Student: The binder covers a helical surface near the N-terminus of a bacterial GAF domain-containing protein, where nonpolar side chains lie among polar and charged ones.

The target sequence is: MTDYGLLAKQIVSLAEVDAHWLPVLSNAAALLWDALDDVNWVGFYLVDPVTVTGVEPGAAPGAEPDAAPSDHEPCTPELRLGPFQGKVACVRIPFGRGVCGTAAETKTSQLVEDVHQFPGHIACDSASNSEVVVPIVKDNQVVGVLDIDSPSVARFTQEDLTGLEQVVKALESCANFSDFC

The starting minibinder, 94 residues long, is: RRYADLSDREKAESFIREGRSMRRAGSDPRVFIALLRAELEVSEEDVLLYIFEDPEVRRFVRRYVERNPDDDSANTEVIRELFARIMELLRRRQ

Modelled complex:
Amino acid sequence: MTDYGLLAKQIVSLAEVDAHWLPVLSNAAALLWDALDDVNWVGFYLVDPVTVTGVEPGAAPGAEPDAAPSDHEPCTPELRLGPFQGKVACVRIPFGRGVCGTAAETKTSQLVEDVHQFPGHIACDSASNSEVVVPIVKDNQVVGVLDIDSPSVARFTQEDLTGLEQVVKALESCANFSDFC
Amino acid sequence: RRYADLSDREKAESFIREGRSMRRAGSDPRVFIALLRAELEVSEEDVLLYIFEDPEVRRFVRRYVERNPDDDSANTEVIRELFARIMELLRRRQ
């Protein structure tokens, strides 16, 4: 069984060398890649927040015709590809779309037995058949997700999810995301 | 190959191999020291003693500790204390 406790400790001690999210997440992906059998992708997607423009939605009397109000919704973030191991991947994933986007929007981990049965699945790699996604949260804000794919159906168990949540908790405790947002 | 499935001996040999490789490359040992610090919290004493019985690993760790006497980072402080304790234990076993 994978020792997620050791992985979490390795991440925390490596962050002492440089707490910046880029090396921390890069090494976390490498550690997970070496520790997990039967996976074909391990990596992170990071939130790329959208800044509201100077146009106020429907606030001005006689409001000027602009793009549809839904196009100006404040904080319409997307996930952007971060550090990873595996094959070429999707570069951007909207909140609410696919397994990763669902995890980010709901702030809830996703344990997917068969990706082909997941509503709205985004197939970044057609070889993937199961997936686990854990959101990364700082100050009640999602800053990204940990995403792991396997070419096998039902590769990830509840024990794996619990362990991966421990790993993400370590990342949340030690990684510095301050220059990201 | 998953690290968590390696036997205690295979884990120890992995650390020894990595330490020798980094020493020969002249690398800053901070990554090796960080990984070794994490291993302290999960490995049995006999595994740690086996790792430090390797003279190249001992030399690498000693030189790091001696060259950085003012480094008070958590990783370095833990390894300084560990090194002193392990060397005492090795002496007593002889």
């Amino acid at each position: 069984m994978t020792d997620y406790g050791l992985l979490a400790k390795q991440i925390v001690s490596l962050a002492e060398v440089d707490a910046h999210w880029l090396p921390v997440l890069s090494n976390a992906a490498a550690l997970l890649w070496d520790a997990l059998d039967d996976v074909n992708w391990v990596g992170f997607y990071l939130v790329d927040p959208v800044t509201v423009t100077g146009v106020e939605p429907g606030a001005a009397p006689g409001a000027e015709p602009d793009a549809a109000p839904s196009d100006h919704e404040p904080c319409t973030p997307e996930l952007r590809l971060g550090p990873f191991q595996g094959k070429v991947a999707c570069v951007r994933i909207p909140f609410g779309r696919g397994v990763c986007g669902t995890a980010a929007e709901t702030k809830t981990s996703q344990l997917v037995e068969d990706v082909h049965q997941f509503p709205g699945h985004i197939a970044c790699d057609s070889a993937s058949n199961s997936e686990v996604v854990v959101p990364i949260v700082k100050d009640n804000q999602v800053v990204g997700v940990l995403d792991i794919d396997s070419p096998s159906v039902a590769r990830f168990t509840q024990e794996d999810l619990t362990g991966l949540e421990q790993v993400v908790k370590a990342l949340e405790s030690c990684a510095n995301f301050s220059d990201f947002c | 190959r998953r690290y968590a499935d390696l036997s205690d001996r295979e884990k120890a040999e992995s650390f020894i191999r990595e330490g020798r490789s980094m020493r020969r490359a002249g690398s800053d040992p901070r990554v090796f020291i960080a990984l070794l610090r994490a291993e302290l919290e999960v490995s049995e004493e006999d595994v740690l003693l086996y790792i430090f019985e390797d003279p190249e690993v001992r030399r690498f760790v000693r030189r790091y500790v001696e060259r950085n006497p003012d480094d008070d980072s958590a990783n370095t402080e833990v390894i300084r204390e560990l090194f002193a304790r392990i060397m005492e234990l090795l002496r007593r076993r002889q």

How do they meet?

Tutor: All structures and binding effects here are predicted rather than measured. Binder helix 2 lies along target L6, K9, Q10, S13, L14 and V17, while helix 5 reaches S13 and E16. Each variant is compared with its parent, the best design so far.

Student: What about R30->I with E41->R? In helix 2, R30 rests against target V17, and E41 forms a salt bridge with target K9.

Tutor: The pair is computed to be unfavorable, with no reliable binding pose. Reversing the charge beside K9 probably turns attraction into repulsion, though either substitution could be responsible.

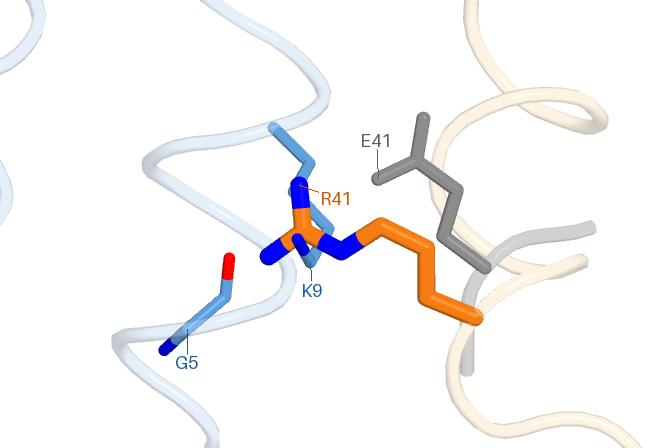
E41->R overlaid on the parent's pose near target G5 and K9, with the old side chain gray, the new one orange and target residues blue. In every panel, a dashed line is a polar contact in that particular model; the discussion ignores those that don't recur across predictions.

Student: And A34->W with N75->T? A34 in helix 2 touches target S13 and L14. N75 in helix 5 contacts target S13 and E16, hydrogen-bonding to the S13 backbone.

Tutor: This variant is computed to be unfavorable, and its placement is uncertain. Tryptophan may crowd the target helix, while threonine may be too short for that hydrogen bond.

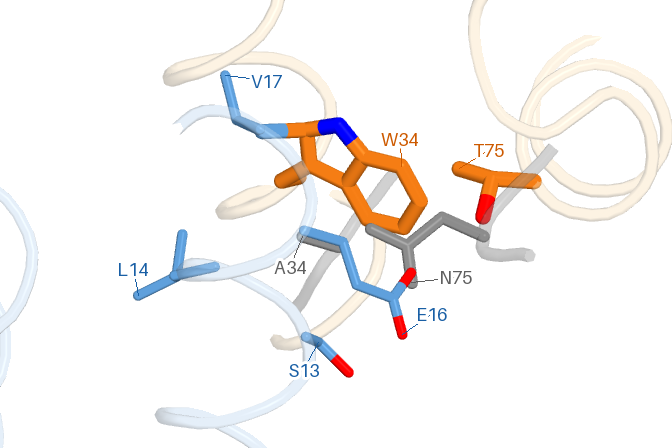
A34->W and N75->T beside target S13, L14, E16 and V17.

Student: How do R17->K, D54->S and V57->M fare? These sit in helix 1, a loop and helix 4, without lasting target contacts.

Tutor: Together they are computed to be unfavorable, and no dependable pose emerges. Direct contacts don't explain why.

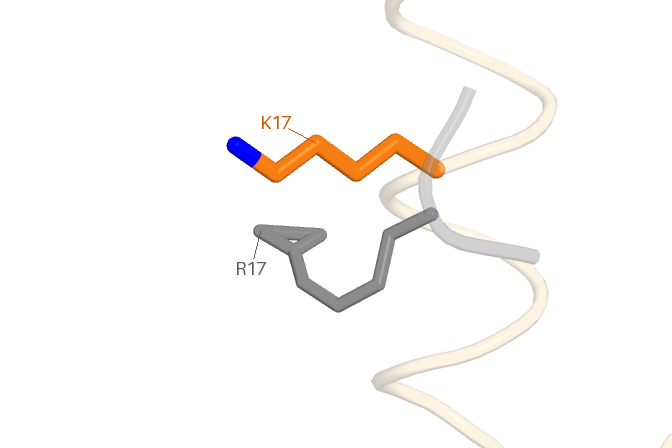
R17->K, with no target residue close enough to draw.

Student: What of R37->Y with N75->F? R37 in helix 2 only grazes target S13 and E16, the residues N75 sits against.

Tutor: The two aromatics are computed to be unfavorable, leaving the pose unresolved. Phenylalanine's side chain cannot replace asparagine's hydrogen bond, and either ring might be too bulky.

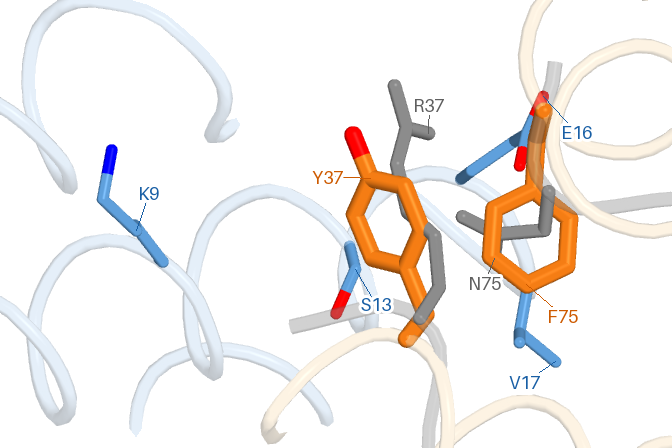
N75->F and R37->Y overlaid on the parent's pose near target K9, S13, E16 and V17.

Student: Take D5->E, L35->V and E41->H. Loop residue D5 has no persistent contact, L35 in helix 2 leans on target Q10 and L14, and E41 pairs with target K9.

Tutor: That combination is computed to be unfavorable, with no trustworthy placement. Valine has less reach than leucine, and histidine lacks the negative charge, so both packing and charge pairing may suffer.

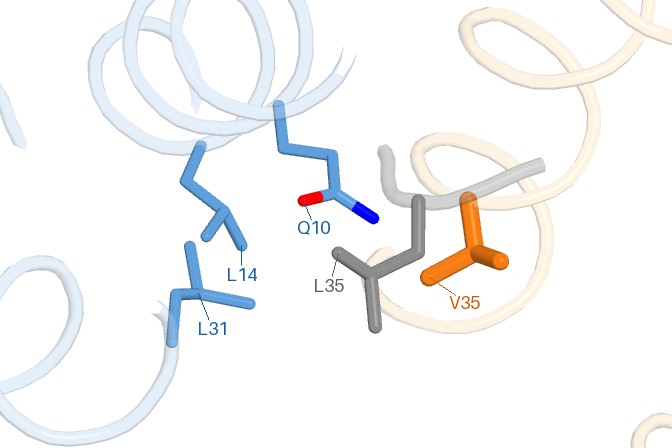
L35->V overlaid on the parent's pose near target Q10, L14 and L31.

Student: What happens with D5->A, A74->L and N75->M? D5 has no regular partner, A74 in helix 5 brushes target E16, and N75 bonds to target S13.

Tutor: These are computed to be unfavorable, and the complex is poorly defined. Losing the asparagine amide is a plausible cause, though nothing isolates it.

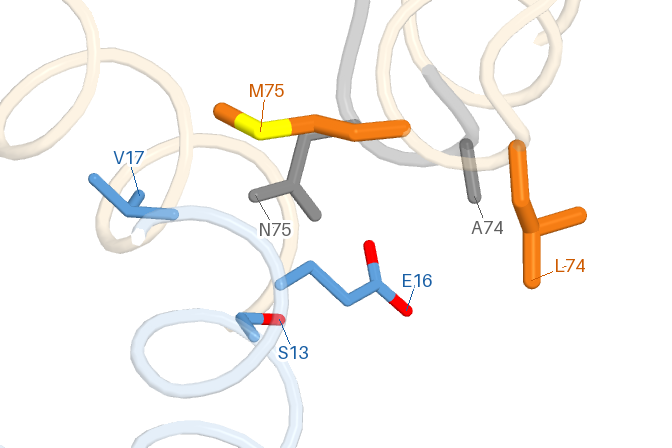
N75->M and A74->L near target S13, E16 and V17.

Student: And L82->R alone? L82, in helix 5, makes no sustained target contact.

Tutor: It is computed to be strongly favorable and becomes the parent. R82 makes no sustained contact either. Binder E41 loses its packing against target K9 while keeping the salt bridge, and binder E18 approaches the like-charged target D34. Neither shift explains the gain.

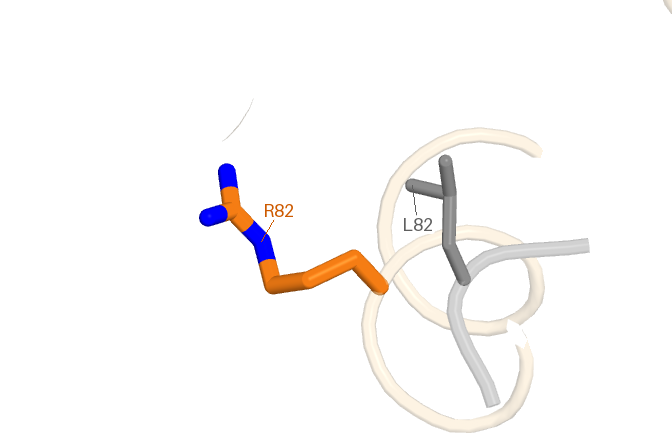
L82->R, with no target residue within drawing range.

Student: How about V42->W, S73->R and N75->R? V42 in helix 2 nestles against target L6 and K9, and loop residue S73 skims target E16. In this parent, N75 hydrogen-bonds to both S13 and E16.

Tutor: This set is computed to be strongly unfavorable, without a credible pose. Three larger side chains may obstruct the fit and disrupt those hydrogen bonds.

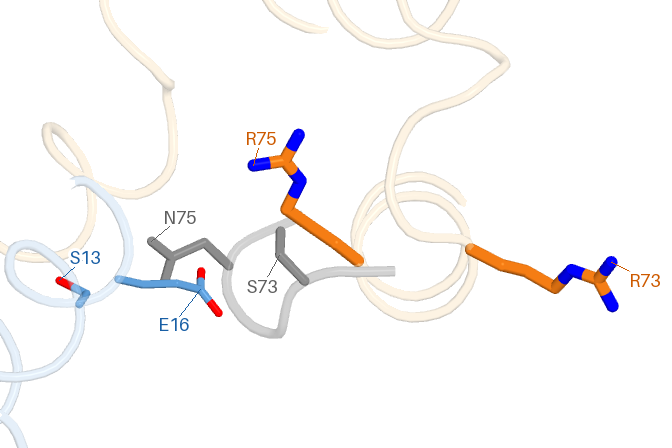
N75->R and S73->R overlaid on the parent's pose near target S13 and E16.

Student: What does S14->R do? Binder S14, in helix 1, has no consistent target partner.

Tutor: It is computed to be about neutral, so the parent stays. R14 forms a salt bridge with target D34, while binder R2 loses one with target D37. The two changes may cancel.

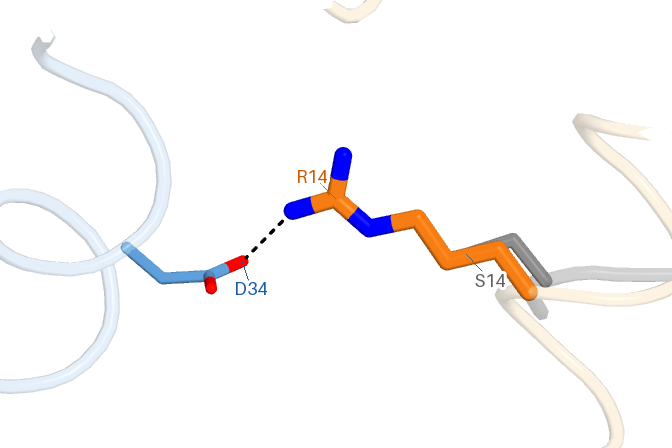
S14->R beside target D34.

Student: Suppose S14->R comes with V65->L in helix 4 and E77->R in helix 5. None of the old residues steadily touches the target.

Tutor: The trio is computed to be favorable, and all three carry forward. R14 again pairs with target D34, while L65 and R77 gain no stable contacts. Since S14->R alone is neutral, the others probably contribute, perhaps through helix stability or overall charge.

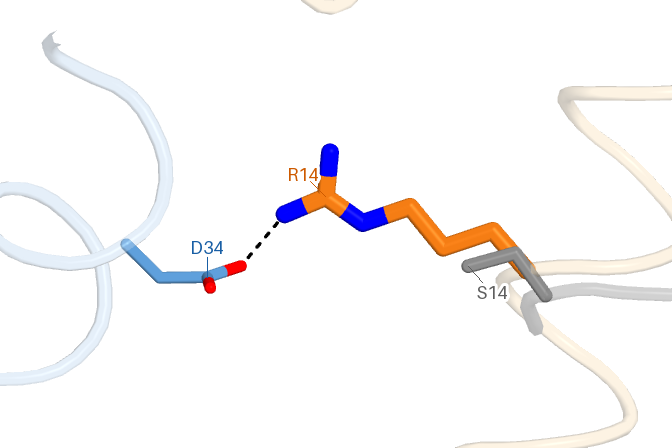
S14->R in the triple variant, beside target D34.

Student: What about R37->M, E39->Q and N75->I? R37 lightly touches target S13, E39 in helix 2 lies against target L6, and N75 bonds to S13 and E16.

Tutor: The result is computed to be strongly unfavorable, with no convincing pose. Isoleucine cannot make side-chain hydrogen bonds, a likely cost, though removing two charges from helix 2 could also matter.

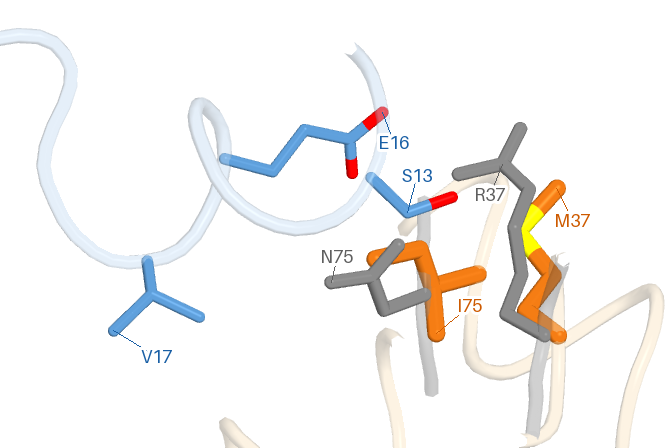
N75->I and R37->M near target S13, E16 and V17.

Student: And A4->R with N75->T? Loop residue A4 contacts target M1, and N75 still holds target S13 and E16.

Tutor: This pairing is computed to be strongly unfavorable. R4 still touches M1. T75 keeps one hydrogen bond to E16 but loses the S13 contacts, along with the packing and backbone bond to E16. Binder A74 also loses its backbone bond to E16, while binder R37 gains a salt bridge there. That bridge apparently cannot replace the network around asparagine, although R4 may share the blame.

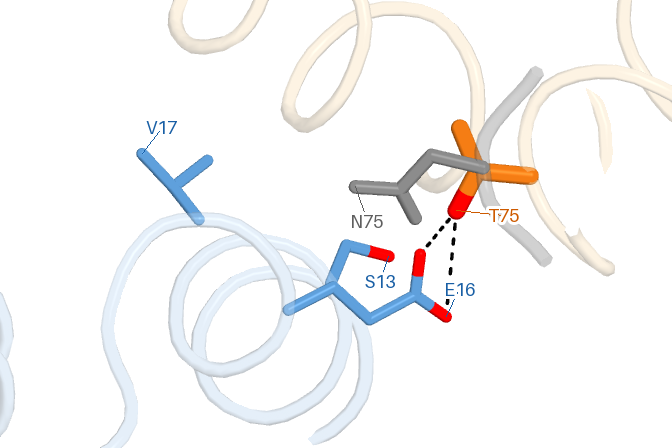
N75->T beside target S13, E16 and V17.

Student: How does R2->P fare? This loop arginine rests on target D37.

Tutor: The substitution is computed to be essentially neutral and is not kept. P2 scarcely reaches D37, and binder S73 settles against target E16. The arginine's contact seems dispensable in this parent.

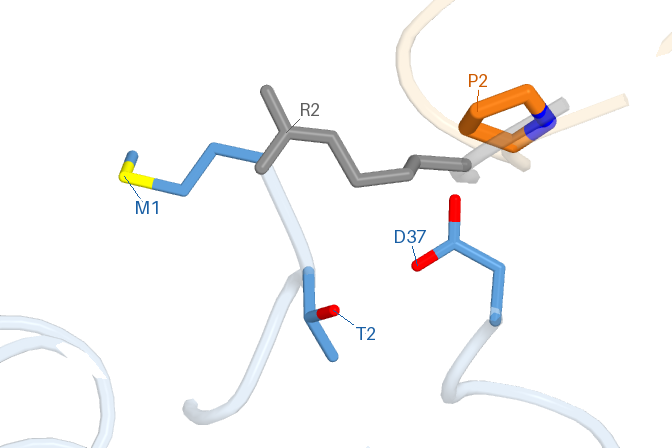
R2->P near target M1, T2 and D37.

Student: What about R59->E in helix 4 with I79->V in helix 5? Neither old residue maintains a target contact.

Tutor: These are computed to be favorable, giving a new parent. Neither replacement maintains a contact, so the interface offers no explanation, and the credit cannot be divided.

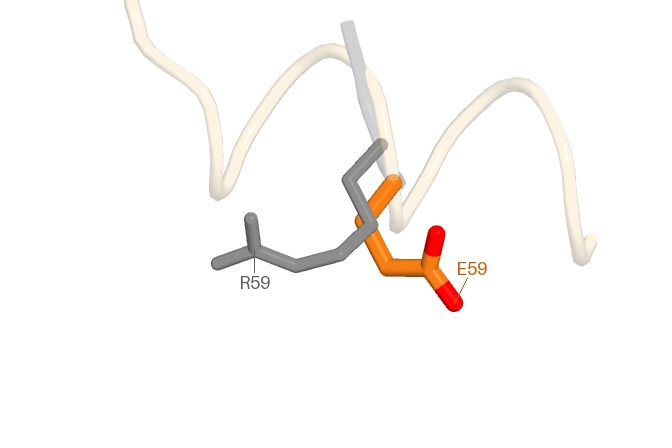
R59->E, with no target residue near enough to show.

Student: And R30->W with L35->S? R30 covers target V17, and L35 meets target Q10 and L14.

Tutor: That variant is computed to be strongly unfavorable and cannot be placed reliably. Small, polar serine probably gives up leucine's nonpolar packing, and tryptophan may fit poorly beside V17.

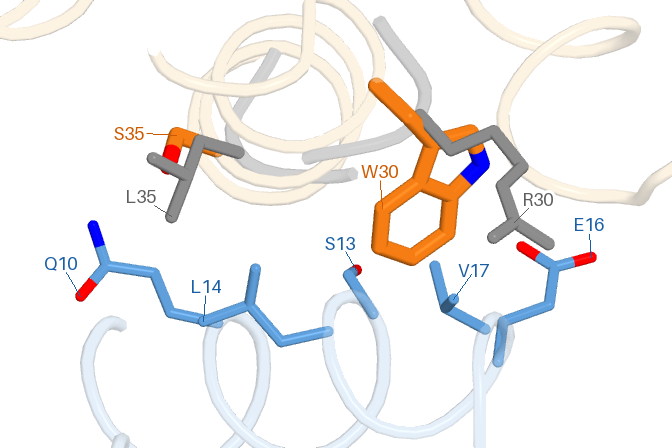
R30->W and L35->S near target Q10, S13, L14, E16 and V17.

Student: Which design ranks best overall?

Tutor: The one carrying S14->R, R59->E, V65->L, E77->R, I79->V and L82->R. Relative to the start, it is computed to be strongly favorable, and its interface is confidently predicted.

Its sequence is: RRYADLSDREKAERFIREGRSMRRAGSDPRVFIALLRAELEVSEEDVLLYIFEDPEVREFVRRYLERNPDDDSANTRVVRERFARIMELLRRRQ

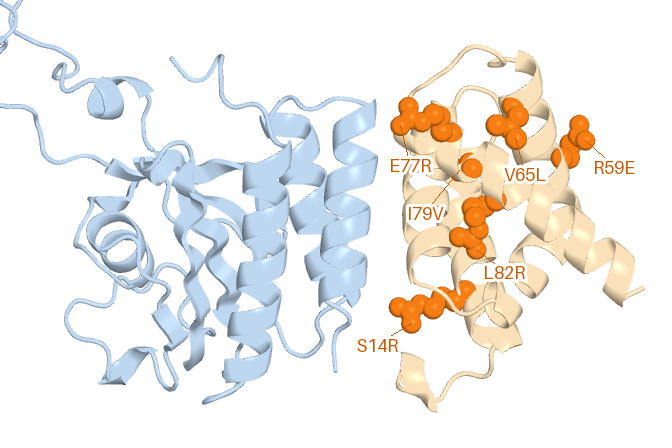
The final complex, with the target pale blue, the binder pale orange and side chains that differ from the start as orange spheres.

Student: So what does this target want from a binder?

Tutor: The predictions favor a closely fitting helix 2. Small A34 sits against target S13 and L14, with a backbone hydrogen bond to S13, and small A38 meets target K9 and Q10. Nonpolar L35 covers target Q10 and L14, and V42 covers target L6 and K9. The long side chains of R30 and R37 lie on target V17 and S13, respectively, while acidic E41 pairs with target K9.

In helix 5, they favor asparagine at position 75, hydrogen-bonding to target S13 and E16, supported by a backbone bond between A74 and E16. Every variant replacing N75 ranks lower, though each also carries other substitutions.

With the same caveat, the predictions argue against bulky residues at binder positions 34 and 42, shorter ones at 35, and losing the negative charge at 41. They favor preserving this contact surface while varying positions outside it, where all the retained substitutions lie and where direct contacts explain little of the predicted gain.